User: The target is the YrdC-like domain of human threonylcarbamoyl-AMP synthase: TEALRAAVAELRAGAVVAVPTDTLYGLACAASCSAALRAVYRLKGRSEAKPLAVCLGRVADVYRYCRVRVPEGLLKDLLPGPVTLVMERSEELNKDLNPFTPLVGIRIPDHAFMQDLAQMFEGPLALTSANLSSQASSLNVEEFQDLWPQLSLVIDGGQIGDGQSPECRLGSTVVDLSVPGKFGIIRPGCA

The starting design is a 65-residue minibinder: MRRLPADADLTPNQRLSAEERLRRVRERHAAAFLKHFGPGLSPEERAELRAYLRELGFEVPPESQ

How does it sit on the target?

Advisor: The complexes here are modelled, so every structure and outcome is a prediction rather than a measurement. The binder's opening segment pairs its backbone with target Ser152, Val154 and Asp156, and the following loop meets target Asp110 and His111. Two helices then cover a hydrophobic patch, setting binder Phe33, Phe37, Leu49 and Leu53 against a surface formed by target Leu74, Leu78, Phe183 and Ile185.

User: Each round starts from the best design so far, the parent. Where does H29M/L49H land relative to it?

Advisor: Far below it, by prediction. Binder Met29 keeps histidine's contact with target Leu78 and adds Thr173 and Val175. Binder His49 still meets target Phe183, but a polar ring may suit that hydrophobic partner less than leucine does. The binder's loop also loses contacts, and neither mutation can be blamed alone.

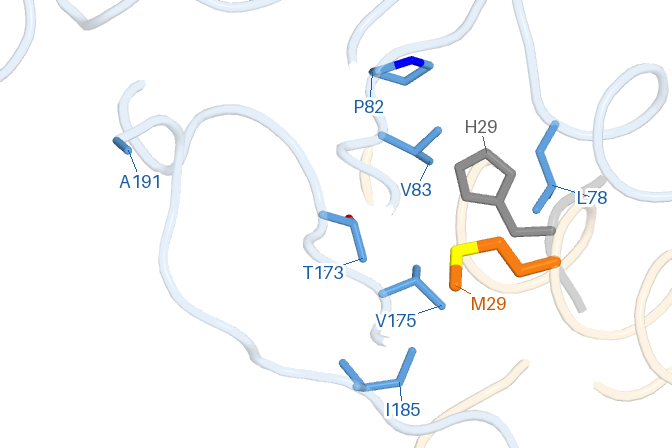
H29M, with the old side chain in gray, the new in orange, and target residues including Leu78, Thr173 and Val175 in blue. These views use one predicted model apiece and draw its polar contacts as dashes; only those that persist from model to model count as bonds in the text.

User: Suppose M1L/L4I/H36I is introduced. What happens to binding?

Advisor: It is predicted to weaken sharply. In the parent, Met1 rests on target Trp148, Leu4 lies against target Leu153, and His36 hydrogen-bonds to target Leu74 and Asp77. Isoleucine cannot make those side-chain bonds, which may matter, but the variant cannot be placed reliably enough to tell.

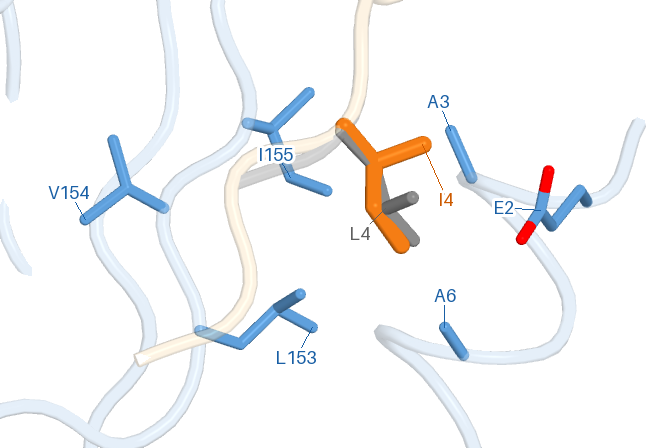
L4I beside target Glu2, Ala3 and Leu153.

User: Is L4P/Q14E/L22R worth pursuing?

Advisor: Not for binding, which is predicted to stay about the same. Binder Pro4, lacking an amide hydrogen, gives up leucine's backbone pairing and settles against target Phe113 and Ile155, perhaps in compensation. Binder Glu14 stays against target His111 without glutamine's hydrogen bond to it, while Arg22 keeps target Cys190 and adds Ala191.

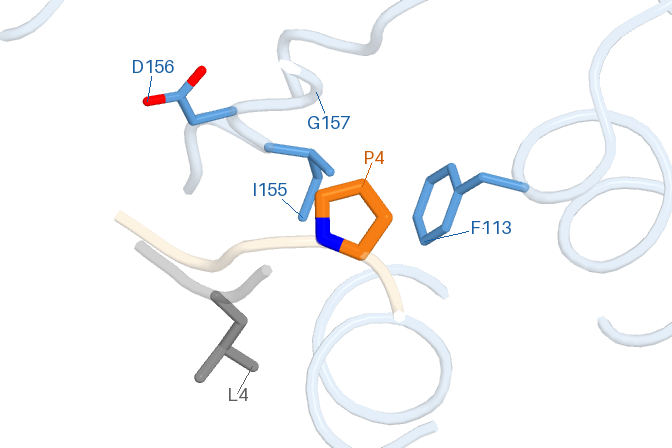
L4P near target Phe113, Ile155 and Asp156, with the old binder laid onto the new pose.

User: Would you keep A8R/L53R or drop it?

Advisor: Drop it; predicted binding suffers badly. In the binder's loop, Arg8 adds a salt bridge to target Asp116, but nearby binder Thr11 loses its hold. In the second helix, Arg53 abandons leucine's contact with target Phe183. The new charge pair plausibly cannot repay these losses.

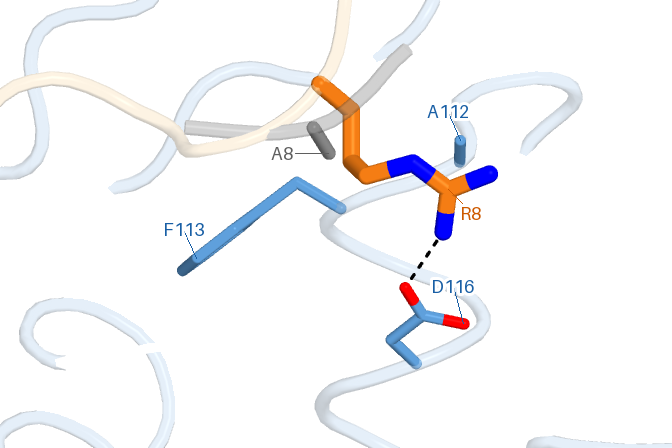
A8R with target Ala112, Phe113 and Asp116.

User: Would V25M/R28W/H36F make the binder better?

Advisor: Probably not; it is predicted to be far worse, with no dependable placement. In the parent's first helix, Val25 touches target Pro82, Arg28 bonds to the backbone of target Asp77 and Pro80, and His36 also bonds to that aspartate. Added bulk and lost hydrogen bonds are both possible causes.

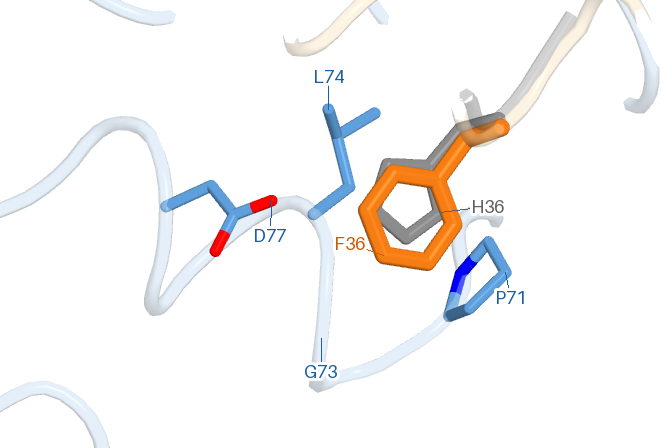
H36F among target Gly73, Leu74 and Asp77.

User: Does N13R/A18H give a better or a worse binder?

Advisor: Neither; predicted binding stays comparable. Binder Arg13 loses asparagine's hydrogen bond to target Asp110. In the first helix, where Ala18 only grazes target Asp162, His18 reaches target Gly161 and Cys168. The gain and loss may cancel, and the starting design remains the parent.

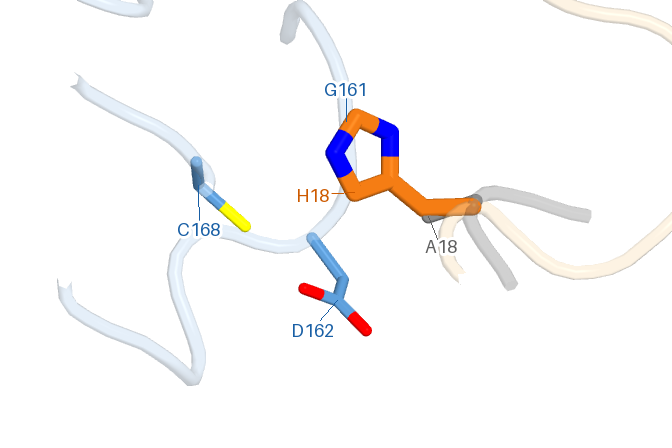
A18H near target Gly161, Asp162 and Cys168.

User: Where does Q14E/H29Y land relative to the parent?

Advisor: Above it in predicted binding, so it becomes the new parent. Binder His29 touches only target Leu78, whereas Tyr29 also hydrogen-bonds to that residue's backbone and reaches target Pro82, Val83 and Ala191. Binder Glu14 again loses a hydrogen bond to target His111. A larger ring with a polar tip seems to suit a hydrophobic site with available backbone, though the two mutations are not tested separately.

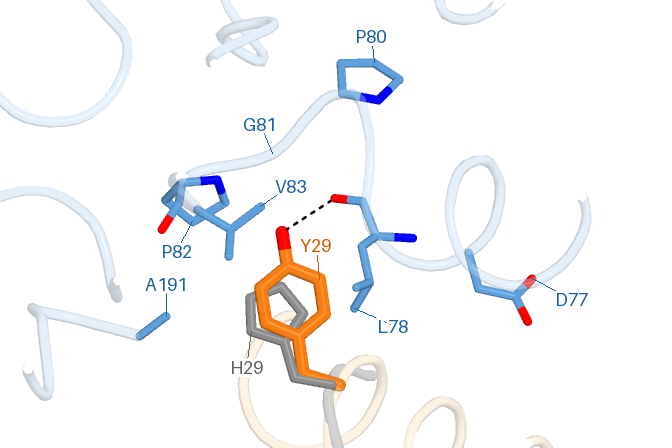
H29Y among target Leu78, Pro82, Val83 and Ala191.

User: Suppose N13S/A18P goes in. What happens to binding?

Advisor: It is expected to improve slightly, and both mutations carry forward. Binder Ser13 preserves the hydrogen bond to target Asp110, and Pro18 rests on target Gly161, which alanine hardly reaches. Binder Arg21 also gains a salt bridge to target Asp110. Proline may steady the beginning of the helix, but its own share is unknown.

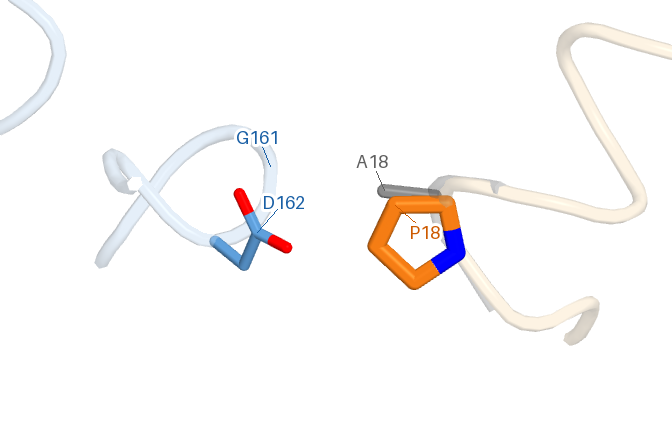
A18P beside target Gly161 and Asp162.

User: Is D9L/V25T/L56N worth pursuing?

Advisor: Yes, it is predicted to bind slightly better and becomes the parent. Binder Leu9, like the aspartate it replaces, only brushes target Ala112. Binder Thr25 keeps target Pro82 and adds Ala191, while Asn56 stays on target Ile185. Binder Phe33 and Tyr52 pick up contacts with that isoleucine, including a hydrogen bond from the tyrosine to its backbone, so the benefit may be indirect.

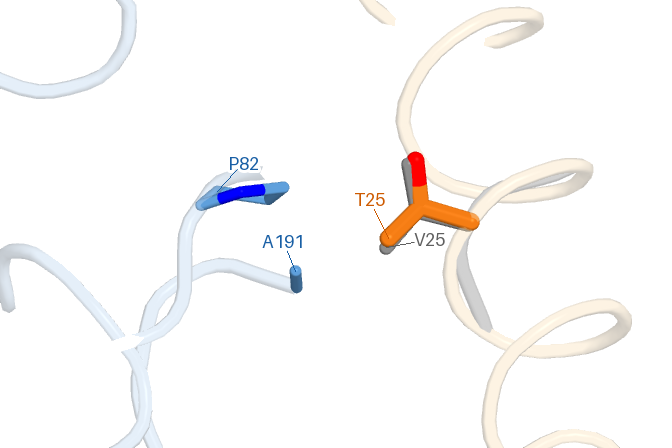
V25T with target Pro82 and Ala191.

User: Would you keep or drop R2N/L49Y?

Advisor: Drop it; modelled binding suffers. Binder Asn2 maintains the strand pairing but loses arginine's salt bridge to target Glu2. Binder Tyr49 still meets target Phe183, though it is bulkier and more polar than leucine. Either change could be responsible.

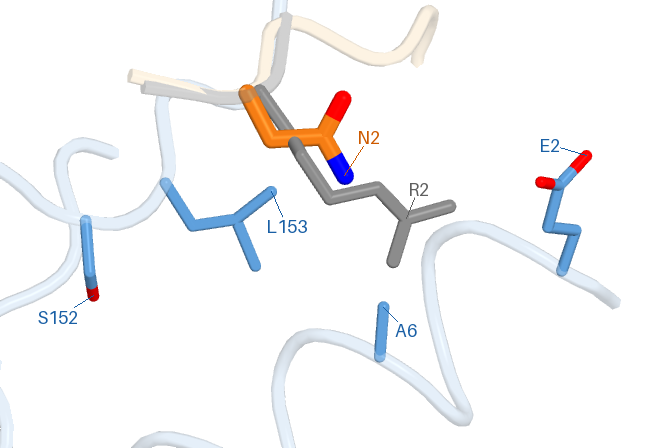
R2N near target Glu2, Ser152 and Leu153.

User: Would L22N/F33R improve the binder?

Advisor: Probably not; the prediction is far worse, and the variant's position is uncertain. In the parent, Leu22 covers target Cys190 and Ala191, and Phe33 nestles among target Leu78, Val175, Phe183 and Ile185. Burying polar or charged groups there is likely costly.

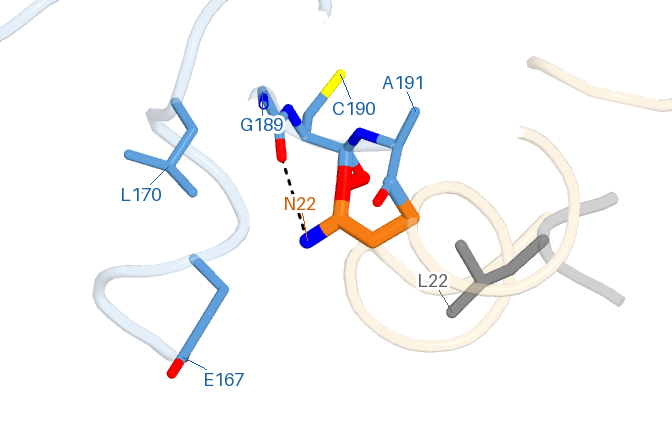
L22N near target Cys190 and Ala191, with the old binder laid onto the new pose.

User: Does L4F/D7E make a better or a worse binder?

Advisor: Neither; it is predicted to be comparable, so the parent stays. Binder Phe4 retains the strand pairing and adds target Ala6 to leucine's contacts. Binder Glu7 loses aspartate's hydrogen bonds to the target's first three residues. The effects may offset each other, or both may be small.

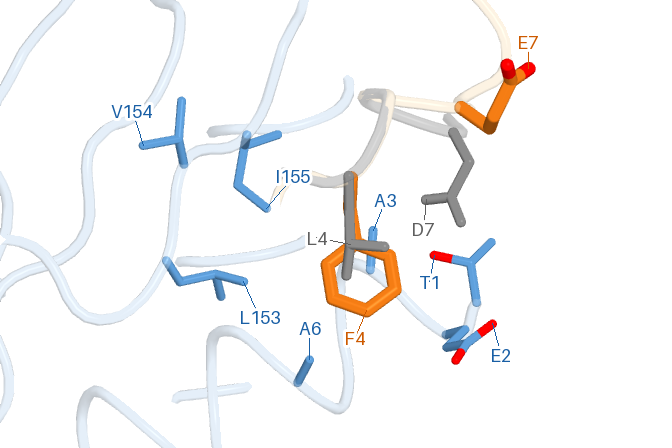
L4F/D7E with target Thr1, Glu2, Ala3, Ala6 and Leu153.

User: Where does R2D/F37E/N56L land against the parent?

Advisor: Far below it, by prediction. Binder Asp2 forfeits the salt bridge to target Glu2. Binder Phe37 spans target Leu74 and Gly181 through Phe183, but Glu37 retains only the last. Binder residue 56 shifts from target Ile185 to Ile186. Charge on the hydrophobic patch is a plausible cause, though it is not isolated.

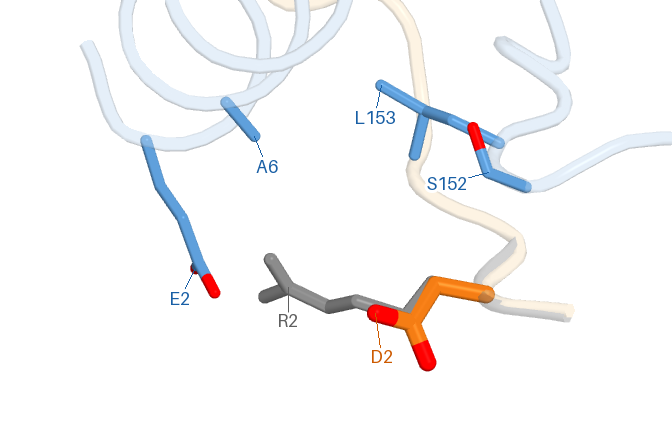
R2D near target Glu2, Ser152 and Leu153.

User: Suppose R3L/Y29L is introduced. What happens?

Advisor: Little change is predicted, and the parent stays. Binder Leu3 trades salt bridges with target Glu142 and Asp156 for contact with Val154. Binder Leu29 keeps target Leu78 and Val83 but loses Pro82 and the hydrogen bond. The contacts do not readily explain why these losses are tolerated.

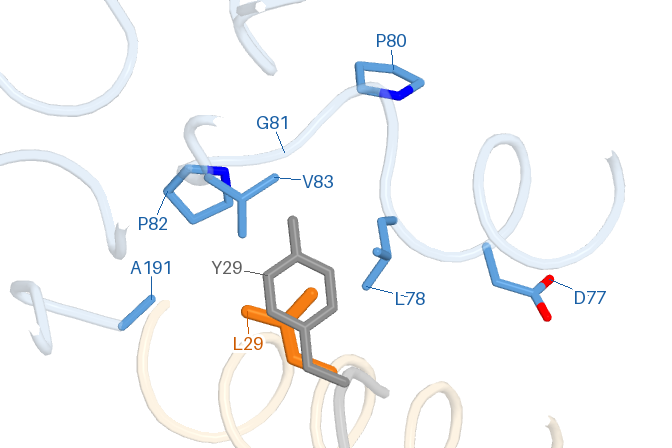
Y29L among target Leu78, Pro82 and Val83.

User: Is Y29Q/N56L worth pursuing?

Advisor: Not for binding; the prediction is about unchanged. Binder Gln29 stays on target Leu78 and replaces tyrosine's hydrogen bond with bonds to target Thr173 and the Pro82 backbone, which may compensate. Binder Leu56 touches target Ile185, as asparagine does.

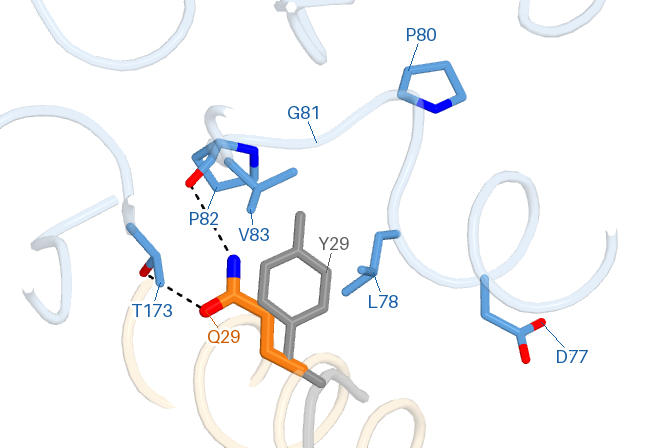
Y29Q among target Leu78, Pro82 and Thr173.

User: Which design is best overall?

Advisor: The one carrying D9L/N13S/Q14E/A18P/V25T/H29Y/L56N, predicted to bind far better than the start, with a confidently modelled interface: MRRLPADALLTPSERLSPEERLRRTRERYAAAFLKHFGPGLSPEERAELRAYLRENGFEVPPESQ

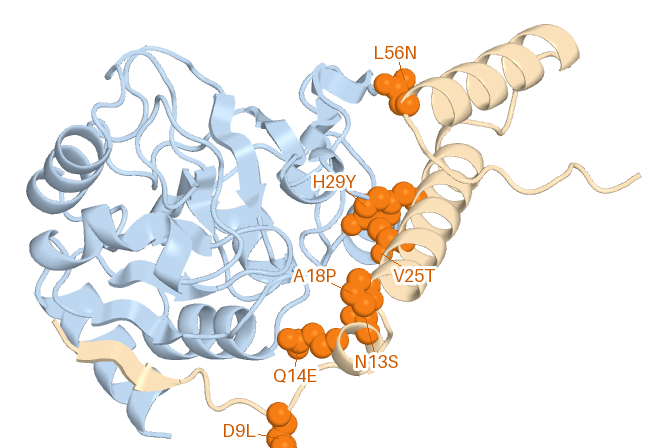
The final complex, with the target in pale blue, the binder in pale orange and the side chains that differ from the start as orange spheres.

User: What does this target want from a binder?

Advisor: The predictions favor a strand paired with target Ser152, Val154 and Asp156, plus hydrophobic cover over target Leu74, Leu78, Phe183 and Ile185. That suggests keeping binder Phe33 and Phe37 aromatic and Leu49 and Leu53 aliphatic. Around them, the favored design meets acidic residues with polar partners: binder Arg2 for target Glu2, binder Ser13 and Arg21 for target Asp110, and binder His36 for target Asp77. Binder Tyr29 combines packing with a hydrogen bond, though variants with leucine or glutamine there fare similarly.

Because the mutations come in groups, lessons about single positions are inferences. Still, the predictions argue against charge at binder positions 33, 37 and 53, polar rings at 49, and nonpolar replacements for His36.